Variants of an antibody Fv against a DUF7716 domain-containing protein

The target is a DUF7716 domain-containing protein from Bacillota, and the sequence used may be a single domain of it. The modelled site consists mainly of a short loop and the helices on either side.

Target sequence: MGKLIELREVLLNATDFNWEDSLFLSSSEKWSLSSQCFLFNLDDLEDDEDLPKFAIDSDFIYVLSMADVQDIVDNAQQQLLKCSELELFQAFHYYIKNDAFISFT

Starting Fv: VH: EVQLVQSGAEVKKPGASVKVSCKASGYISTSYAYHWVRQAPGQGLEWIGGINIGLGKAVYRRKFQGRVTMTADTSTSTVYMELSSLRSEDTAVYYCARSHGLSPDEVWGQGTLVTVSS VL: DVQVTQSPSSLSASVGDRVTITCRSSQSSDDEYNFVIISWYLHKPGKAPQLLIYETSSRYSGVPDRFSGSGSGTDFTLTISSLQPEDFATYYCMQHLGNLYTFGQGTKVEIK

The predicted pose of the binder on its target:
Amino acid sequence: MGKLIELREVLLNATDFNWEDSLFLSSSEKWSLSSQCFLFNLDDLEDDEDLPKFAIDSDFIYVLSMADVQDIVDNAQQQLLKCSELELFQAFHYYIKNDAFISFT
Amino acid sequence: EVQLVQSGAEVKKPGASVKVSCKASGYISTSYAYHWVRQAPGQGLEWIGGINIGLGKAVYRRKFQGRVTMTADTSTSTVYMELSSLRSEDTAVYYCARSHGLSPDEVWGQGTLVTVSS
Amino acid sequence: DVQVTQSPSSLSASVGDRVTITCRSSQSSDDEYNFVIISWYLHKPGKAPQLLIYETSSRYSGVPDRFSGSGSGTDFTLTISSLQPEDFATYYCMQHLGNLYTFGQGTKVEIK
């Protein structure tokens, strides 16, 4: 089973995580930097499985691939001399809402 | 551990230019940004601008736009700040500081005194 | 440009005192995509500035527990719970909004 980690850790350390993993968050909460995340490589599923057991047994849902998360973080870093965790979360939230990268002006 | 070593003190006349260097003792990473901050005598700290080495992006405070240029030479692990059209109010200690784009890590140079006098 | 105002400009205190310094941004930026990010620095003559607090309330590595930061919106506070001899210095807040970085005018903490 994957380990629960905070969303801030995933965003601040995105390149430390496997780009092939999928990011899961709880559907029963409004997401924040303190939200617990679950990472799982969907290639590790058995042939008759659609979701990891943790997601089946909980309210965790697929949100983005880690490849997408890494692209979001990289895009924010290309715009900012220093990215705060708040700016990274805004970039993450914007991407989910708009299917596009945020612009920091 | 990384150190930032800045070039020595300079005395300049009004209207001249100055180029201050800031050499990192270690590898210059594409993940770092370099900031320039100054303090004039009896004044507070003032941010001038910054550069991200890997992205080649420089951003300047509007007050300095058109007079400042920040560059980097990755082969020598050195960043530069050039300030032109010097005035007496540009007399200050100039600091470089390195920040990581995502972590709180921060390292400061020792400062460079630039004196502008006629 | 966004301005940042510190209060007080100076104060006198004794070792062991609780010291509170405030920082106010001239621009409210609580919208979804613009956040004021506050850091606090200590500066002594002849030395480079030292980062104390980043992102409002996070202590930088090696900074003693007596330093704490708080605040939201336009109003931010640095608190020194029990002033020590090495804490007599000038303190700056620094605001960044995107790529715009602005120091407050500073607060000089002097021995009483």

All structures and changes in binding described here are computed predictions, not measurements. Binder residues are marked heavy or light and are numbered sequentially along each chain, not by an antibody scheme. Each trial is compared with the best design so far, called the parent sequence.

1. Heavy A33R replaces a CDR-H1 alanine that rests against target L81. Under this edit, predicted binding is worse. The variant cannot be placed reliably on the target, but a long, charged arginine probably fits poorly where a methyl group met a leucine.

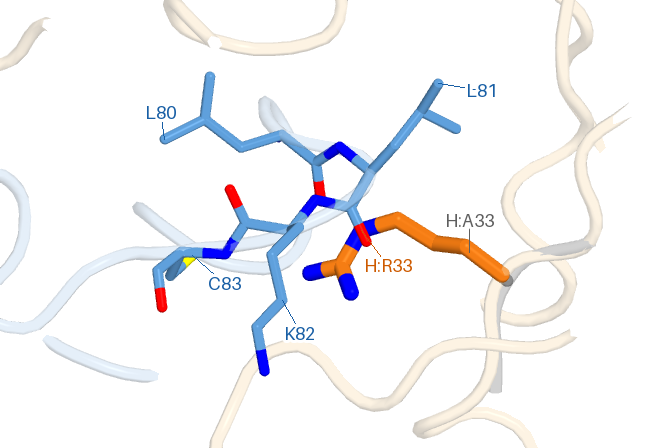
Heavy A33R is laid onto the parent pose near target L80, L81, K82 and C83, with the old side chain gray, the new one orange and target residues blue. Each close-up shows one of several predicted models, with close polar atoms joined by dashes; a bond that most other predictions lack is treated as absent in the text.

2. Light E55K reverses the charge of a CDR-L2 glutamate lying near the similarly charged target E85. The complex is predicted to remain about as strong as before, and the edit is not kept. The binder adopts a different pose, with the lysine against target L86. Removing the apparent repulsion seems to bring no net benefit.

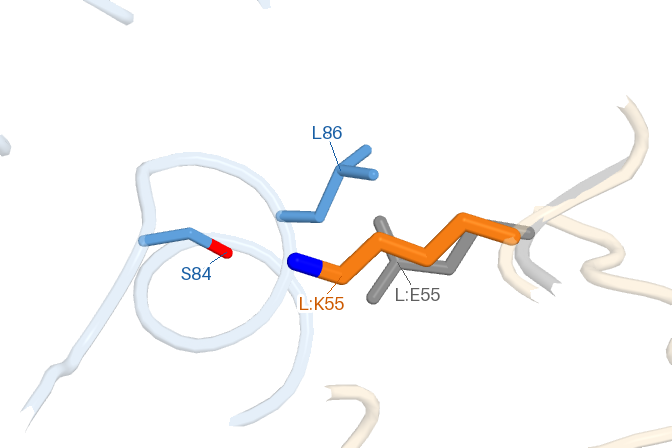
Light E55K is shown near target S84 and L86, with the parent laid onto the new pose.

3. Light F35L exchanges a CDR-L1 ring that contacts target Q90 for a smaller, branched side chain. The binder is now expected to bind less readily. No dependable pose emerges, although the ring may offer packing that leucine cannot reproduce in this parent sequence.

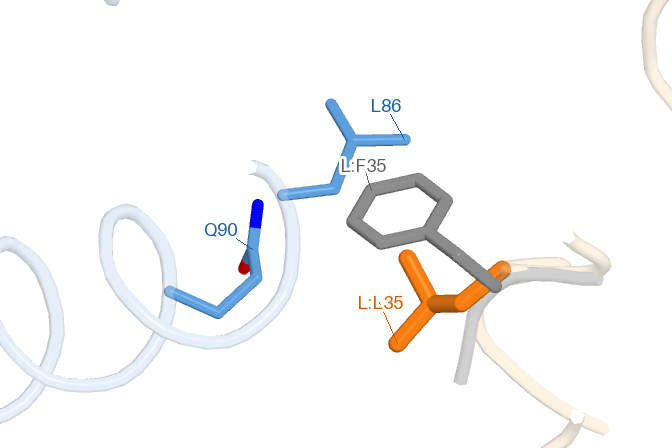
Light F35L is laid onto the parent pose near target L86 and Q90.

4. Light N99S shortens a CDR-L3 asparagine that hydrogen-bonds to the backbone of target Q79 and L81 and lies against L80 and L81. The variant underperforms the parent sequence in predicted binding. Its placement is uncertain, but serine plausibly lacks the reach of the amide, which can donate and accept hydrogen bonds along an exposed backbone.

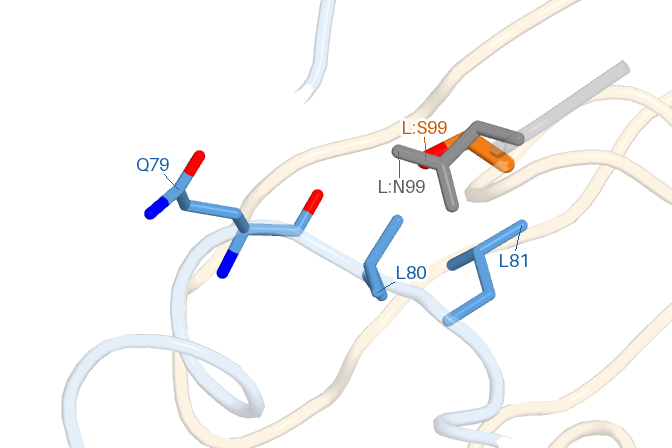
Light N99S is laid onto the parent pose near target Q79, L80 and L81.

5. Light F35P puts proline in place of the phenylalanine beside target Q90. Following this edit, the modelled complex is less stable and has no well-defined pose. Proline removes the aromatic surface and restricts the backbone, either of which could unsettle CDR-L1.

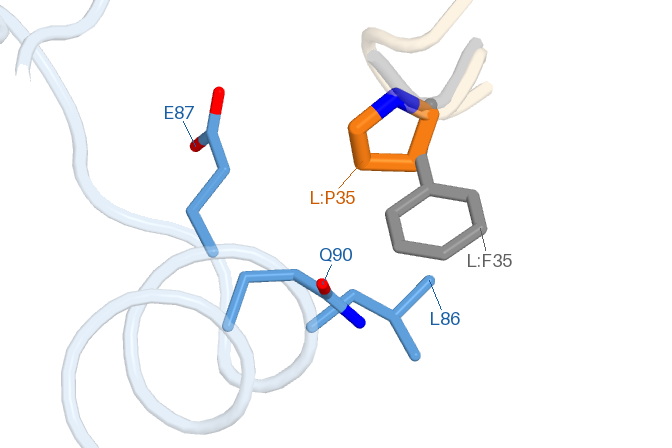
Light F35P is laid onto the parent pose near target L86, E87 and Q90.

6. Light Y33L replaces a CDR-L1 tyrosine that sits against target Y94 and I102. This edit is predicted to disfavor binding. The new contacts cannot be assigned, but leucine may cover this hydrophobic patch less well than a broad ring does.

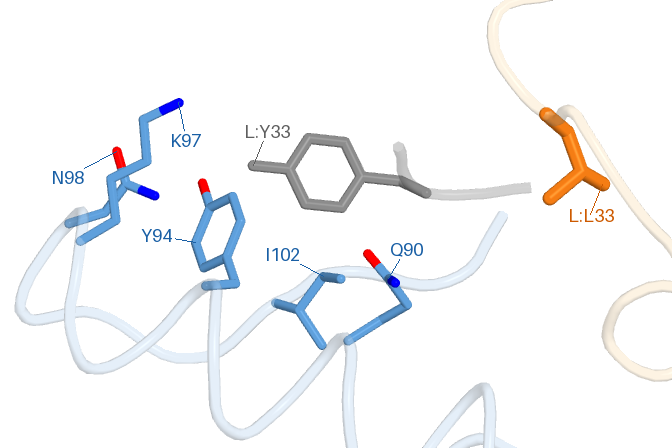
Light Y33L is laid onto the parent pose near target Q90, Y94, K97, N98 and I102.

7. Heavy V59L enlarges a CDR-H2 valine that touches target L81. Under this edit, computed binding is far worse, and no reliable pose is found. Both side chains are hydrophobic, so the penalty probably reflects shape, with little spare room beside target L81.

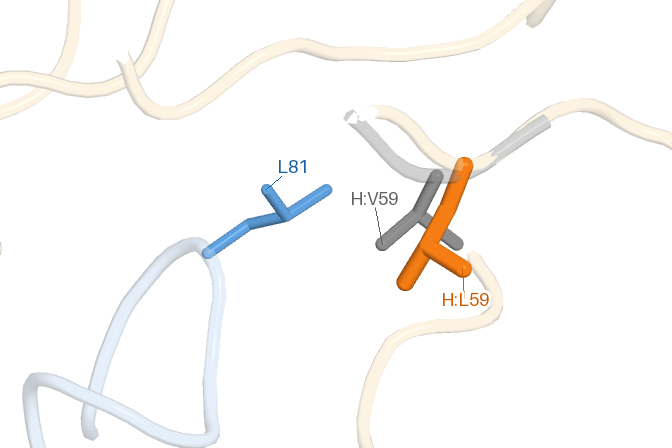
Heavy V59L is shown near target L81.

8. Light N99W substitutes tryptophan for the asparagine bonded to the backbone of target Q79 and L81. Owing to this edit, the complex is predicted to weaken greatly, and its geometry is unresolved. Since serine also fared poorly, the position seems to need the size and hydrogen-bonding pattern of asparagine, and the bulky indole may crowd the target loop as well.

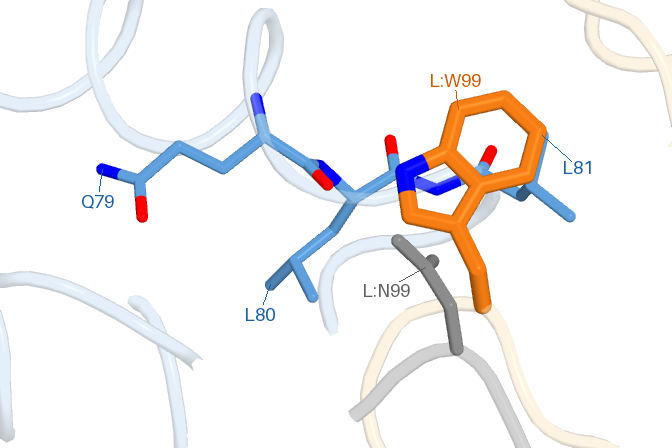
Light N99W is laid onto the parent pose near target Q79, L80 and L81.

9. Heavy L55V/light F35P shortens a CDR-H2 leucine that contacts target Q78 and replaces the ring beside target Q90. The binder is expected to bind far less readily and cannot be positioned with confidence. The loss exceeds that from light F35P alone, suggesting that the valine adds a cost in this combination.

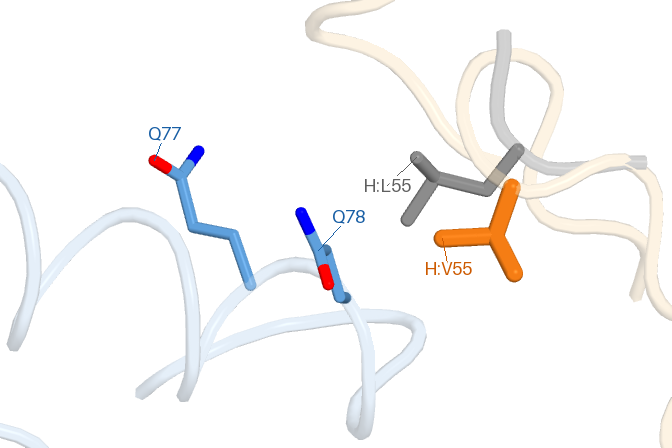
Heavy L55V is laid onto the parent pose near target Q77 and Q78.

10. Heavy G101Q adds a side chain to a CDR-H3 glycine whose backbone hydrogen-bonds to that of target C83. The variant outperforms the parent sequence in predicted binding and takes its place. Glutamine keeps the original bond, lies against target Q77 and C83, and hydrogen-bonds to the Q77 side chain and the backbone of Q77 and L80. Light E55 also gains a bond to the backbone of target E85. The improvement probably arises because the amide reaches polar groups that glycine left unused.

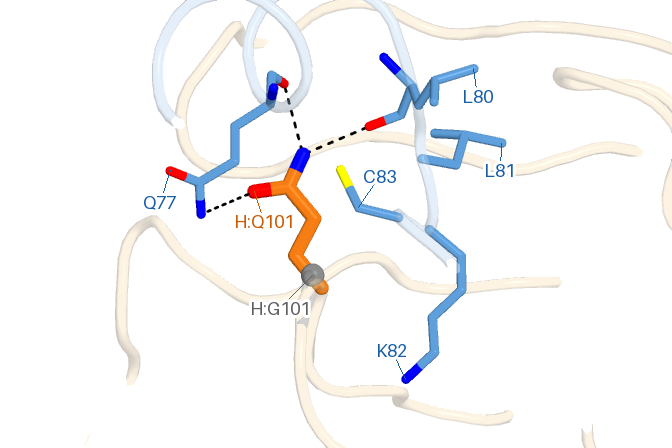
Heavy G101Q is shown near target Q77, L80, L81, K82 and C83.

11. Heavy Q101A trims that glutamine, which engages target Q77, L80 and C83, to a methyl group. Following this edit, the modelled complex is far less stable. Alanine retains only the backbone bond to target C83. Heavy H100 and light E55 lose their bonds to target K82 and E85, respectively, and light Y33 shifts from target I102 toward Q90 and H93. This supports the inference that the glutamine side chain anchors CDR-H3, and glutamine is retained.

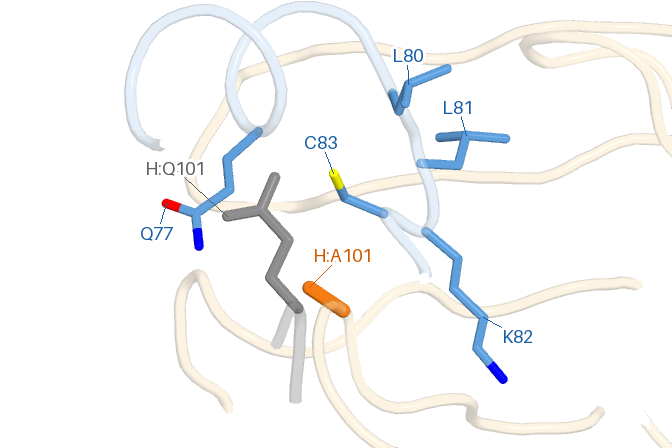
Heavy Q101A is shown near target Q77, L80, L81, K82 and C83.

12. Heavy N52I replaces a CDR-H2 asparagine that only grazes target Q77, L80 and L81 in the parent sequence. The edit is predicted to favor binding strongly and is carried forward. Isoleucine nestles against target Q79, L80 and L81. Heavy W47, in the framework, and light Y101 also come into contact with target L81, while heavy S31 gains a hydrogen bond to target Q77. Replacing a loosely engaged polar group with a branched hydrocarbon likely completes a hydrophobic pocket around target L81.

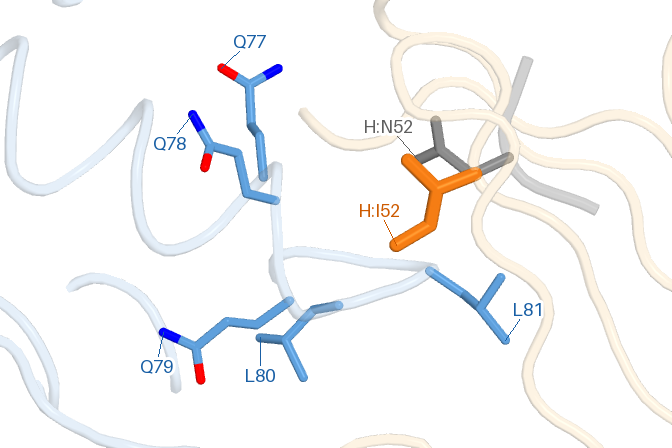
Heavy N52I is shown near target Q77, Q78, Q79, L80 and L81.

13. Heavy L102Y places a ring where a CDR-H3 leucine meets target V73, Q77 and C83. Under this edit, predicted binding is far worse. Tyrosine still touches target Q77 and C83 but not V73. Heavy S31 loses its bond to target Q77, and light I37 parts from target S84. The ring may be too large or flat for the space that leucine fills.

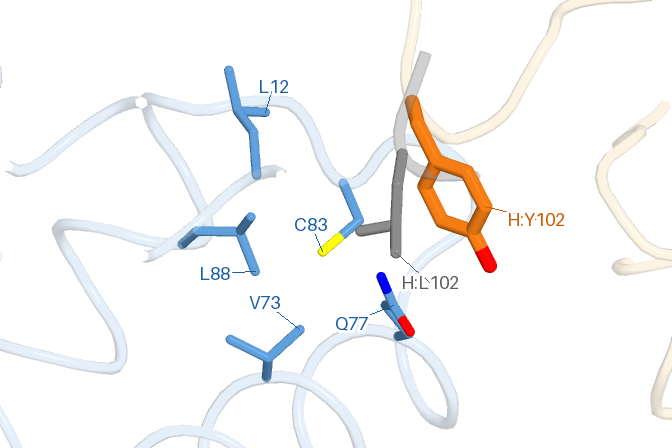
Heavy L102Y is shown near target L12, V73, Q77, C83 and L88.

14. Heavy L102S exchanges the same leucine, seated on target V73, Q77 and C83, for a small polar residue. Owing to this edit, the modelled complex weakens sharply. Serine makes only glancing contact with target L12, Q77 and C83, and the same heavy S31 and light I37 contacts disappear. The hydrophobic space is probably left underfilled.

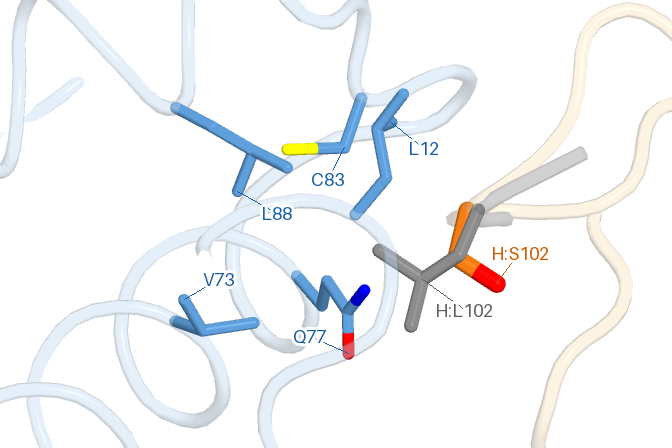
Heavy L102S is shown near target L12, V73, Q77, C83 and L88.

15. Heavy L102H/light I37Q changes that leucine together with a CDR-L1 isoleucine that touches target S84. The binder is expected to bind much less readily. Histidine keeps only the contact with target Q77, while glutamine meets target L86 and hydrogen-bonds to E87. Light E32 gains a salt bridge to target K30, and light Y33 trades target Y94 for F89. Target Q77 loses its bond to heavy S31 and its packing with heavy Q101. Neither edit is isolated, although the result fits a preference for leucine at heavy 102.

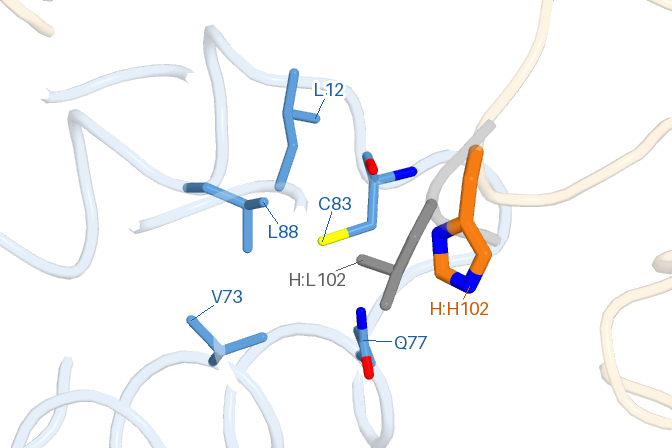
Heavy L102H is shown near target L12, V73, Q77, C83 and L88.

16. Heavy P104D introduces an acid in place of a CDR-H3 proline that just brushes target K82. The variant roughly matches the parent sequence in predicted binding and is not kept. Aspartate likewise only skims target K82, and light I37 loses contact with target S84. No salt bridge forms, perhaps because the position is too peripheral.

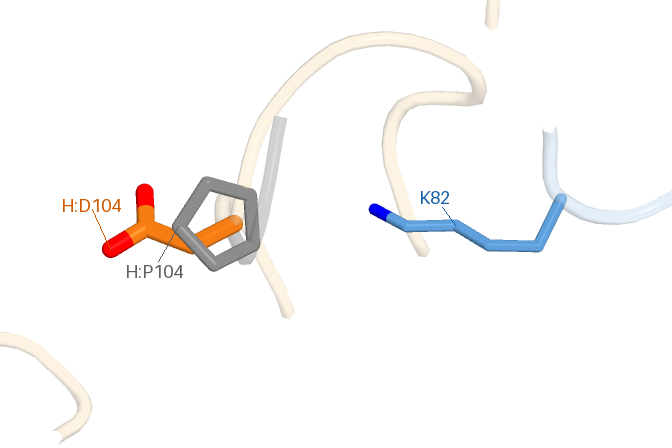
Heavy P104D is shown near target K82.

17. Heavy L55V/light F35L shrinks the leucine on target Q78 and the phenylalanine that now contacts target L86 and Q90. Following these edits, the complex is predicted to be more stable, and both are kept. Valine maintains the contact with target Q78, and the new leucine touches target E87 as well as L86 and Q90. Neither edit can be credited alone, and both appeared in variants with poorer predicted binding in trials 3 and 9. Heavy Q101 and I52 may secure a pose that suits the smaller side chains, but the contacts do not fully explain the reversal.

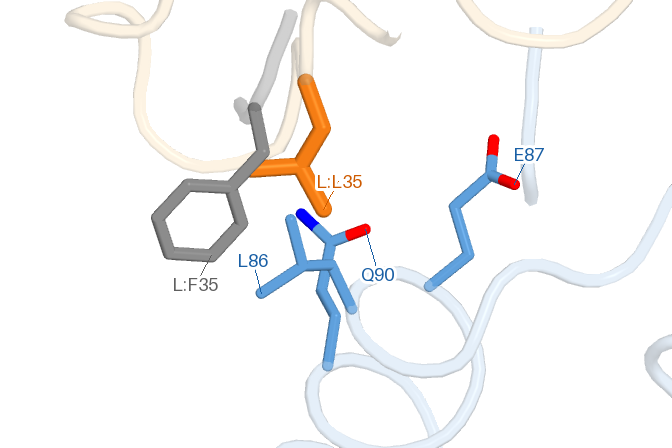
Light F35L is shown near target L86, E87 and Q90.

The best design overall carries heavy N52I/L55V/G101Q and light F35L. Its predicted binding is far better than that of the starting Fv, and its interface is modelled with confidence.

Final Fv: VH: EVQLVQSGAEVKKPGASVKVSCKASGYISTSYAYHWVRQAPGQGLEWIGGIIIGVGKAVYRRKFQGRVTMTADTSTSTVYMELSSLRSEDTAVYYCARSHQLSPDEVWGQGTLVTVSS VL: DVQVTQSPSSLSASVGDRVTITCRSSQSSDDEYNLVIISWYLHKPGKAPQLLIYETSSRYSGVPDRFSGSGSGTDFTLTISSLQPEDFATYYCMQHLGNLYTFGQGTKVEIK

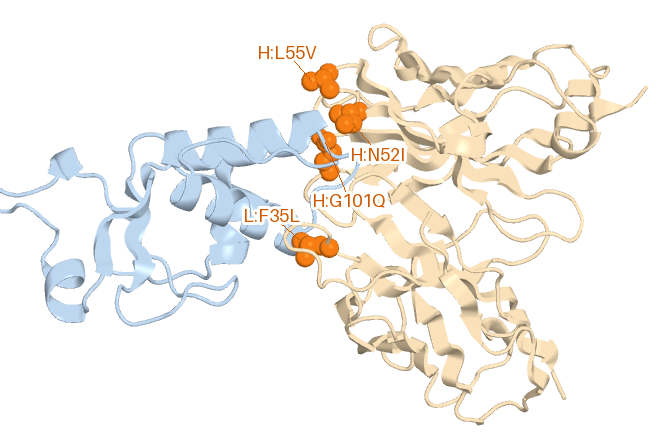
The whole final complex is shown with the target pale blue, the binder pale orange and the side chains that differ from the start as orange spheres.

The predictions favor a binder that encloses target L81 in a closely fitted, largely hydrophobic pocket, formed here by heavy A33, H35, W47 and I52 with light Y101. Isoleucine suits heavy 52 much better than asparagine. Around this pocket, they favor hydrogen bonds to the target loop and the adjoining helix end. The amides of heavy Q101 and light N99 engage the target backbone between Q77 and L81, while the CDR-H3 backbone holds target K82 and C83.

On the flanking helices, the predictions favor leucine at heavy 102, against target V73 and Q77, and tyrosine at light 33, against target Y94 and nearby I102. Valine at heavy 55 and leucine at light 35 are supported only as a pair, with heavy I52 and Q101 present. The changes to avoid are added bulk at heavy 33 or 59, loss of either amide, aromatic or small polar residues at heavy 102, and proline at light 35. Complementary charges placed near target E85 or K82 bring no predicted gain.